# Design review: a nanobody against Immunity protein 8

The target is Immunity protein 8 from Paenibacillaceae, possibly a single domain of it.

Target sequence: MLVIKALTKIFEDWGDDIDDFYITYHVDISPKEINGASDLFSFELISPRRLERMVGQGDIIIGRGHIITGDFNEKKLEETLRHIINKCSDGDINKANHNLSKYFRWEMDE

Starting nanobody: EVQLVESGGGLVQTGDSLRLSCAASGSNVSNSPMAWFRQAPGKQRELVARVFGGGTTNYADFAKVRFTISRDTAKQTVYLQMSSLRPEDTAVYYCAVKYDDTSYWGQGTQVTVSS

Predicted complex (target, then binder):
């Protein structure tokens, strides 16, 4: 069973509007029984207002590694992450990390 | 569908404190992001402080030390506690909420800080 070992904000951009934010997270994931080692992934938490502005300025966003939400709520974010990670679980850690890389950027991805 | 009414503005002296209130009605905004903005004559409207549905708060640089945003969800009211007021804080203060992907604004309340 995969678990979150750490969830860390790396960069924060809060913008000048009510719901304008773009935050990069690192998430450390490993099997529950493994201590002292984890695989590092990253993703962005982005508000629809920020997304609208970026694409309105001509940016193209592919979507992988982005979680879109209209409100900043870390409890709900963690709940969502646990759900995704549970769906990605596999007895083979290499397969599990491959599954996780479909949602997140795997920082040691080959 | 959401109405916001600000109150608590007025004329105060440099160094005074003042508490603004913003009451919401028409819909339940307890889990919606809410914010205070201000606009001085001849200037662009600027964010002062905001509170998200999970309770996290965020402030403009000029407000971080002197202002506190808070929310009473039972009363559907957001507050802005302002302390150590300065003449440059003189502005119309607006409350806003993002509800159901739409921004709603109050009418504004005037704060005037005399030297």
């Amino acid at each position: 069973m995969l678990v979150i070992k750490a969830l860390t904000k790396i960069f924060e951009d809060w913008g000048d509007d009510i719901d304008d934010f773009y935050i990069t997270y690192h998430v450390d994931i490993s099997p529950k029984e493994i201590n002292g080692a984890s695989d590092l992934f990253s993703f962005e938490l982005i508000s629809p207002r920020r997304l609208e502005r970026m694409v309105g300025q001509g940016d193209i966003i592919i979507g992988r590694g982005h979680i879109i939400t209209g409100d900043f709520n870390e409890k709900k974010l963690e709940e969502t992450l646990r759900h995704i990670i549970n769906k990605c679980s596999d007895g083979d850690i290499n397969k599990a990390n491959h599954n996780l890389s479909k949602y997140f950027r795997w920082e040691m991805d080959e | 569908e959401v109405q916001l009414v600000e109150s608590g503005g007025g004329l105060v002296q440099t160094g005074d404190s003042l508490r603004l209130s913003c009451a919401a009605s028409g819909s339940n905004v307890s889990n919606s992001p809410m914010a205070w903005f201000r606009q001085a004559p001849g200037k662009q409207r600027e964010l002062v402080a905001r509170v998200f549905g999970g309770g996290t708060t965020n402030y403009a640089d000029f407000a971080k030390v002197r202002f506190t945003i808070s929310r009473d969800t039972a009363k559907q009211t957001v507050y802005l506690q302002m302390s150590s007021l300065r003449p440059e804080d003189t502005a119309v203060y607006y409350c806003a909420v993002k509800y159901d992907d739409t921004s709603y604004w109050g009418q504004g309340t005037q704060v005037t800080v005399s030297s």

Every structure and effect described here comes from computational prediction, and none has been measured.

## CDR1 and CDR2 against the target's Trp14, Asp71 and Phe72

The first round changes the nanobody's Pro33 to Phe (numbering is sequential along each chain), and predicted affinity decreases sharply. In CDR1, the proline rests against the target's Asp71. The variant has no reliable binding pose, so a poor fit for the ring is only an inference. Pro33 stays.

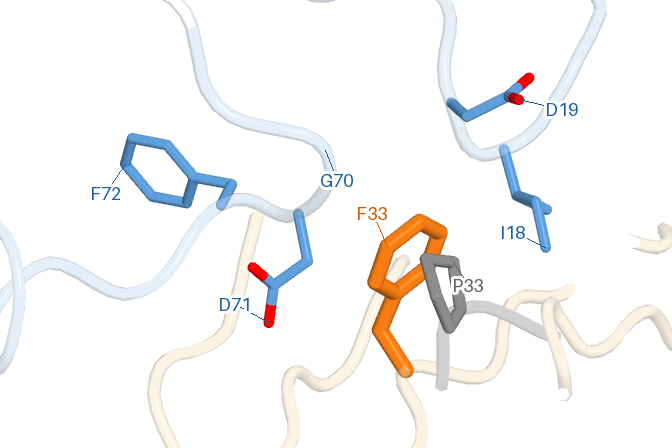
Pro33 to Phe near the target's Ile18 and Asp71, with the old side chain gray, the new one orange and target residues blue. In every panel, a dashed line is a polar contact in that particular model; the discussion ignores those that don't recur across predictions.

Round two pairs Phe52 to Trp with Asn58 to Lys in CDR2, and is predicted to weaken binding greatly. Phe52 lies against an aromatic patch formed by the target's Trp14, Phe21 and Phe72, and Asn58 also touches Trp14. With a larger ring and a new charge, the nanobody cannot be placed with confidence. Neither substitution is kept.

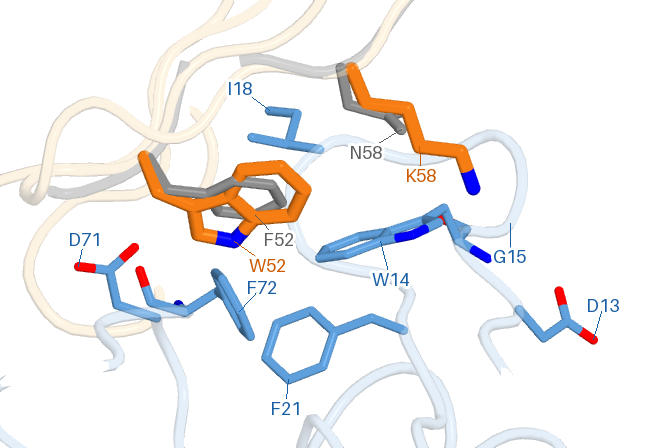
Phe52 to Trp and Asn58 to Lys, overlaid on the earlier pose near the target's Trp14, Phe21 and Phe72.

Next, Phe52 to Trp comes with Ala96 to Tyr, and predicted affinity again falls far below that of the starting design. Ala96, in CDR3, only grazes the target's Ile18. Either larger side chain could crowd the interface, but there is no dependable pose to confirm it, and both are dropped.

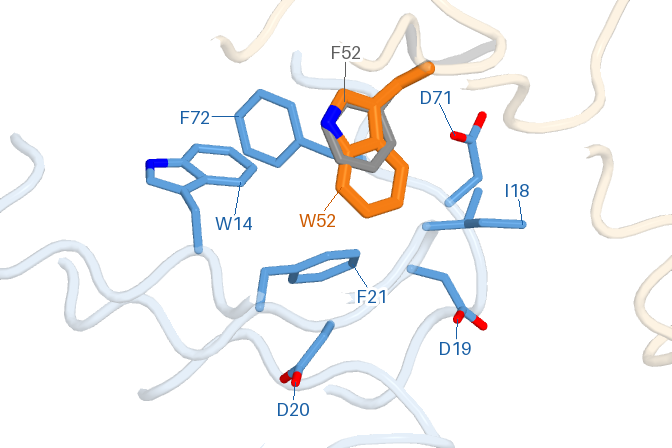
Phe52 to Trp, overlaid on the earlier pose beside the target's Trp14, Phe21 and Phe72.

Combining Phe52 to Tyr with Thr56 to Leu is predicted to weaken binding severely. Both original residues touch the target's Phe72, and the variant's placement is uncertain. Burying a tyrosine hydroxyl could be costly, as could losing the threonine's. The starting design remains the best design so far.

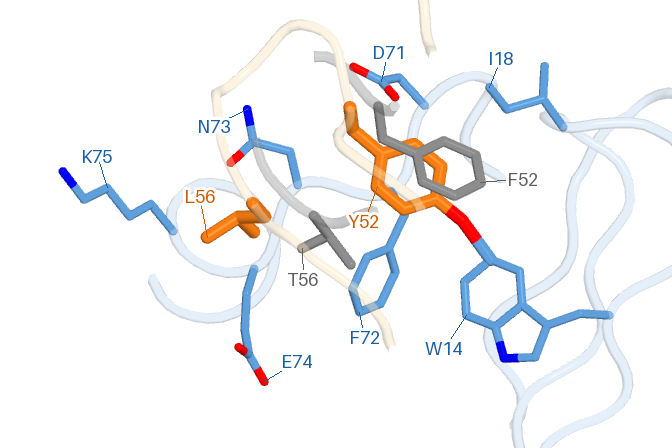
Phe52 to Tyr and Thr56 to Leu near the target's Trp14 and Phe72.

## CDR3 and CDR1 around the target's Ile18

Round five changes Ala96 to Val and Ser103 to Gln in CDR3, and predicted affinity increases. Val96 still only brushes the target's Ile18. Where serine hardly reached that residue, Gln103 lies against it and hydrogen bonds to the target's Asp17. A longer, neutral hydrogen bond donor plausibly suits this acidic loop, although neither substitution is tested alone.

Nearby, the target's Ile18 exchanges contact with the nanobody's Phe37 for contact with Pro33, and its backbone replaces that of Gly15 as a partner of the nanobody's Arg50. Both substitutions are carried forward.

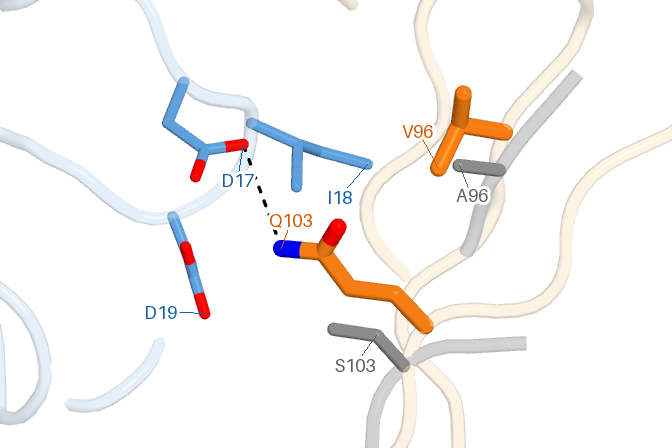
Ser103 to Gln and Ala96 to Val beside the target's Asp17, Ile18 and Asp19.

On this background, Pro33 to Gln brings a large decrease in predicted affinity. The proline now touches the target's Ile18 as well as Asp71, while the glutamine variant yields no trustworthy pose. A polar amide may be a poor neighbour for the hydrocarbon side chain of Ile18. The proline is retained.

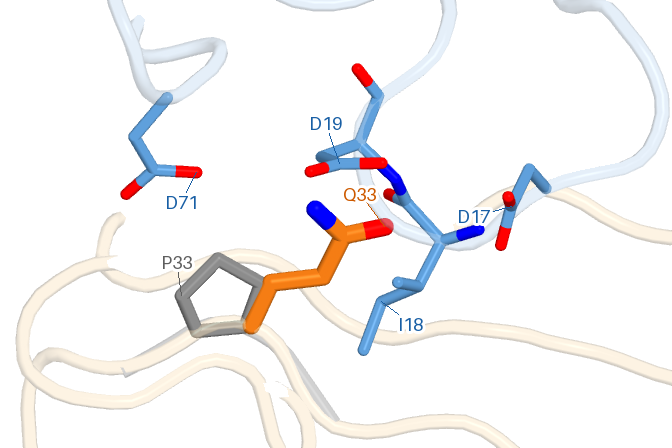
Pro33 to Gln, overlaid on the earlier pose near the target's Ile18 and Asp71.

Changing Pro33 to Ile is predicted to strengthen binding. Isoleucine keeps the contacts with the target's Ile18 and Asp71 and also reaches Asp19. Set beside Phe and Gln, it suggests that the site prefers a moderately sized aliphatic group to an aromatic or polar one. Ile33 joins the best design so far.

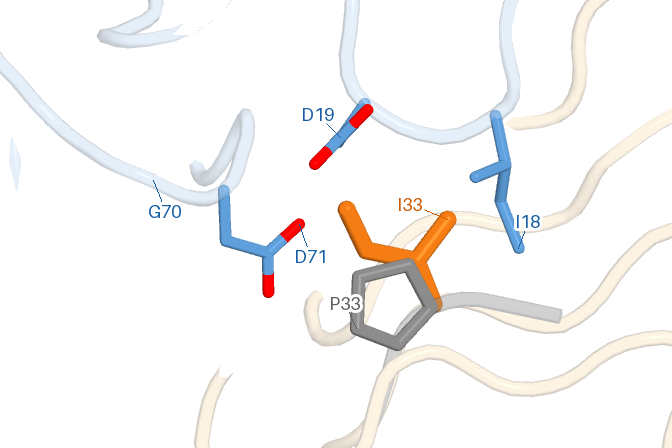
Pro33 to Ile among the target's Ile18, Asp19 and Asp71.

## CDR2 and its neighbours across the target's loops

Round eight combines Arg50 to Gly with Asp100 to Ser, and predicted affinity increases. Arg50, in CDR2, hydrogen bonds to the target's backbone at Trp14, Asp17, Ile18 and Asp20. Gly50 makes no lasting contact, and neither residue at position 100 does.

The nanobody settles into a different pose that draws in more of its framework: Phe37 meets the target's Asp16, Arg45 hydrogen bonds to that residue's backbone, and Leu47 meets the target's Trp14. In exchange, Ile33, Ala35 and Phe52 lose the target's Asp19, Ile18 and Phe21, respectively. Removing the arginine may let the loop lie closer, and removing Asp100 may ease repulsion from an acidic target. Their shares are unknown, and both substitutions are kept.

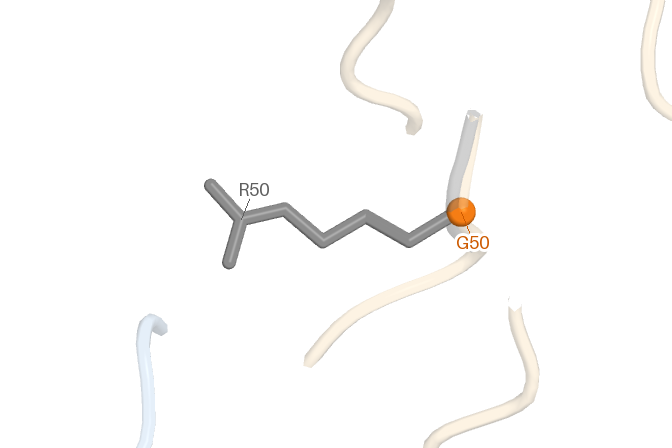
Arg50 to Gly, with the old nanobody overlaid on the new pose and no target residue near enough to draw.

In this pose, Phe52 to Trp with Asn58 to Phe is predicted to weaken binding greatly. Trp52 holds the target's Trp14 and Phe72 but loses Ile18. Asn58 now hydrogen bonds to the target's Lys9 and Glu12, which a phenyl ring cannot do, and Phe58 touches Trp14 instead. The backbone hydrogen bond between the nanobody's Gly53 and the target's Phe72 also disappears. Added aromatic surface seems not to repay these losses, and the pair is dropped.

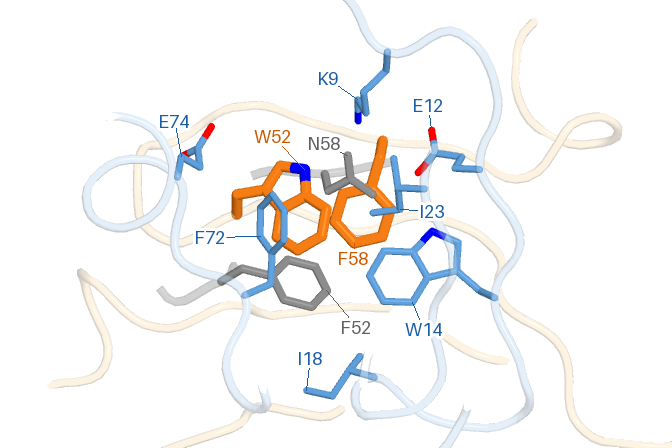
Phe52 to Trp and Asn58 to Phe near the target's Lys9, Glu12, Trp14 and Phe72.

With Ile33 to Trp and Asn58 to His, predicted affinity decreases steeply. Trp33 spreads onto the target's Asp19, Gly70 and Phe72, and His58 hydrogen bonds to Lys9 and Trp14 but no longer to Glu12. Meanwhile the nanobody's Lys98 loses its salt bridge to the target's Asp71, and its Trp105 leaves Asp17. The lost polar interactions may outweigh the wider footprint, though the contacts do not clearly explain so large a drop. Neither substitution is adopted.

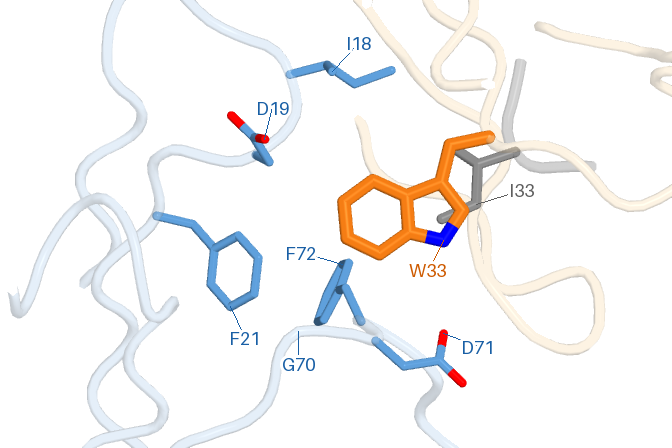
Ile33 to Trp beside the target's Ile18, Asp19, Gly70, Asp71 and Phe72.

Round eleven makes Phe52 to His and Gln103 to Asp, for a large decrease in predicted affinity. Gln103 hydrogen bonds to the target's Asp17 and Asp19, whereas Asp103 puts a negative charge beside them. The pose shifts, and the nanobody's Phe37 and Arg45 release the target's Asp16. His52 gains a hydrogen bond to the target's Asp71, and Asp103 a salt bridge to the target's Arg49, apparently without compensating. Charge repulsion is a likely contributor, but the more polar ring could matter too. Both are discarded.

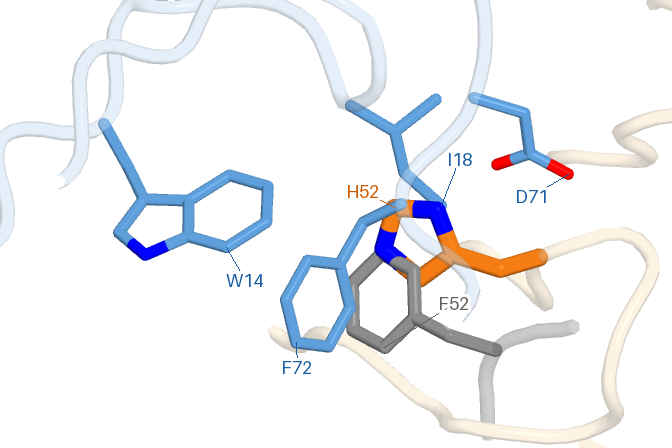
Phe52 to His among the target's Trp14, Ile18, Asp71 and Phe72.

## The CDR2 turn and Asn58

Gly53 to Ile together with Asn58 to Gln is predicted to weaken binding markedly. Ile53 touches the target's Asn73 but lacks glycine's backbone hydrogen bond to Phe72. The longer Gln58 keeps the bond to the target's Lys9 and misses Glu12, while the nanobody's Asp101 ends up near the like charge of the target's Asp71. Backbone geometry and amide reach may both matter here. The best design so far is unchanged.

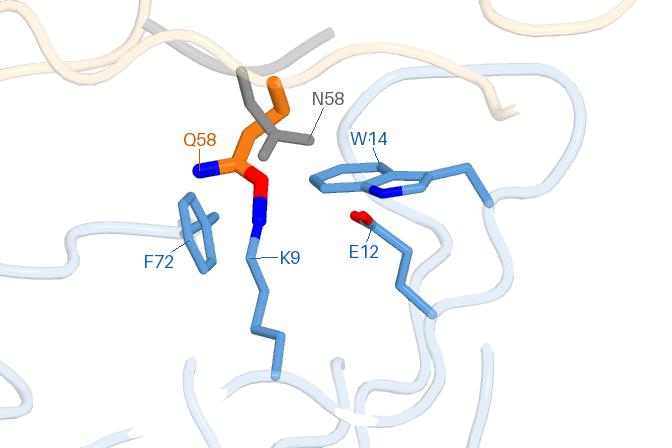
Asn58 to Gln near the target's Lys9, Glu12 and Phe72.

The single substitution Gly54 to Leu lowers predicted affinity by a wide margin. Gly54 hydrogen bonds through its backbone to the target's Lys75, and the leucine variant finds no convincing pose. The turn may need glycine's flexibility, or may lack room for a side chain. Gly54 stays.

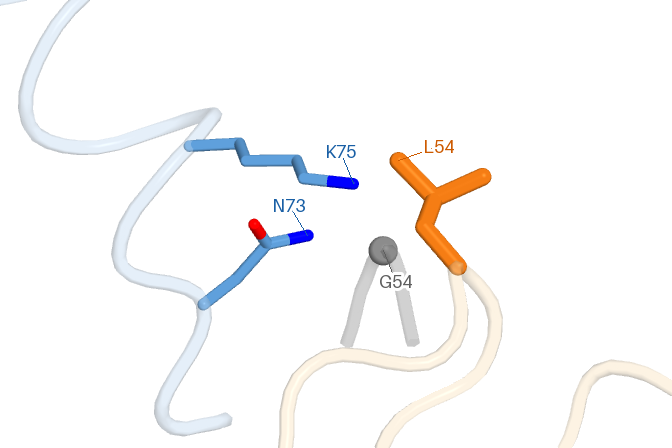
Gly54 to Leu, overlaid on the earlier pose beside the target's Asn73 and Lys75.

## Positions facing the target's acidic loop

Round fourteen changes Asn58 to His and Gln103 to Leu, and binding is predicted to be much weaker. The original amides hydrogen bond to the target's Lys9 and Glu12, and to its Asp17 and Asp19, respectively. Leucine cannot make such bonds, and histidine offers a different geometry. Without a reliable pose the cause remains open, and both amides are retained.

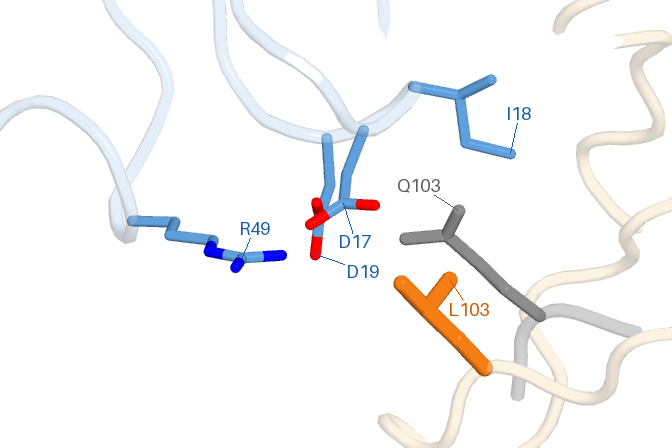
Gln103 to Leu near the target's Asp17, Ile18, Asp19 and Arg49.

Gly50 to Arg with Gln103 to Ser restores two starting residues, and predicted affinity decreases. Arg50 regains its hydrogen bonds to the target's backbone, but the pose shifts and the framework loses its hold on the target's Asp16. Ser103 only skims the target's Ile18, without glutamine's bonds to the flanking aspartates. This agrees with rounds five and eight, though it isolates neither position. Gly50 and Gln103 remain.

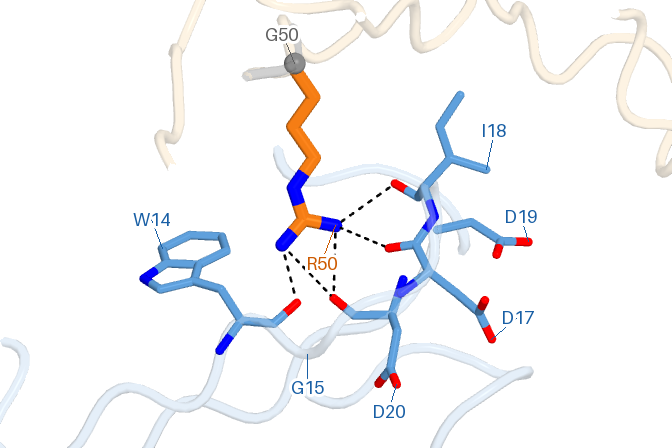
Gly50 to Arg, with the old nanobody overlaid on the new pose near the target's Trp14, Asp17, Ile18 and Asp20.

## CDR1 and the CDR2 turn beside the target's Asp71 and Lys75

Pairing Ile33 to Val with Gly54 to Ala is predicted to weaken binding. The shorter Val33 keeps the target's Ile18 but no longer reaches Asp71, against which the nanobody's Lys98 also stops packing. Ala54 touches the target's Lys75 without glycine's backbone hydrogen bond. A difference of one carbon appears to matter at one or both sites, and neither substitution is kept.

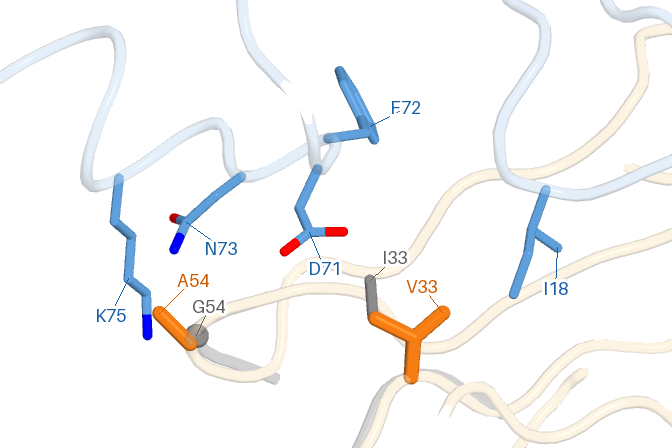
Ile33 to Val and Gly54 to Ala near the target's Ile18, Asp71 and Lys75.

With Ile33 to Leu and Gly54 to Tyr, predicted affinity decreases greatly. No credible pose shows what becomes of the contacts with the target's Ile18, Asp71 and Lys75. Since leucine at position 54 is damaging alone, the bulky tyrosine could account for the result, leaving Leu33 unjudged. Both are set aside.

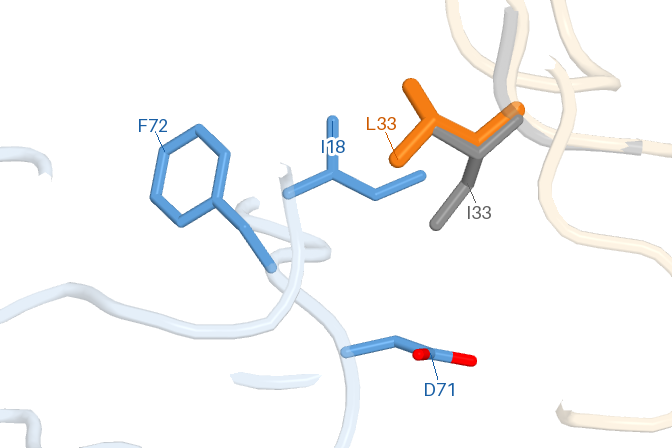
Ile33 to Leu, overlaid on the earlier pose beside the target's Ile18, Asp71 and Phe72.

## The whole interface

The best design overall carries Pro33 to Ile, Arg50 to Gly, Ala96 to Val, Asp100 to Ser and Ser103 to Gln. Its predicted affinity is far higher than that of the starting design, and its interface is modelled with confidence.

Final nanobody: EVQLVESGGGLVQTGDSLRLSCAASGSNVSNSIMAWFRQAPGKQRELVAGVFGGGTTNYADFAKVRFTISRDTAKQTVYLQMSSLRPEDTAVYYCVVKYSDTQYWGQGTQVTVSS

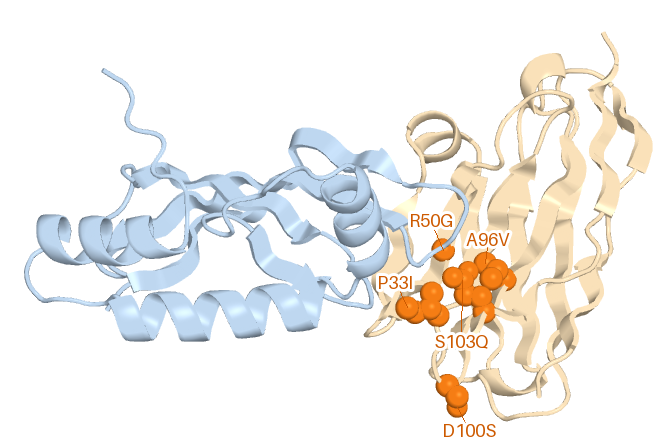
The final complex, with the target pale blue, the nanobody pale orange and the side chains that differ from the start as orange spheres.

The predictions favor a binder that surrounds the target's Ile18 with hydrophobic side chains, here Ile33, Phe37, Phe52 and Val96, with Phe52 also covering the target's Trp14 and Phe72. The target's aspartates call for hydrogen bond donors or positive charge: Gln103 serves Asp17 and Asp19, and Lys98 forms salt bridges with Asp19 and Asp71. A short amide at position 58 reaches the target's Lys9 and Glu12. Glycines at 53 and 54 offer their backbone to the target's Phe72 and Lys75, while Gly50, introduced with Ser100, accompanies a pose that brings the framework's Phe37 and Arg45 onto the target's Asp16.

The predictions most directly disfavor Phe or Gln at position 33 and Leu at 54. On the evidence of paired substitutions only, they also argue against replacing Phe52, Gly53 or Asn58, and against an acidic or purely hydrophobic side chain at 103. They favor preserving the polar contacts around the hydrophobic centre over adding bulk to touch more of the target.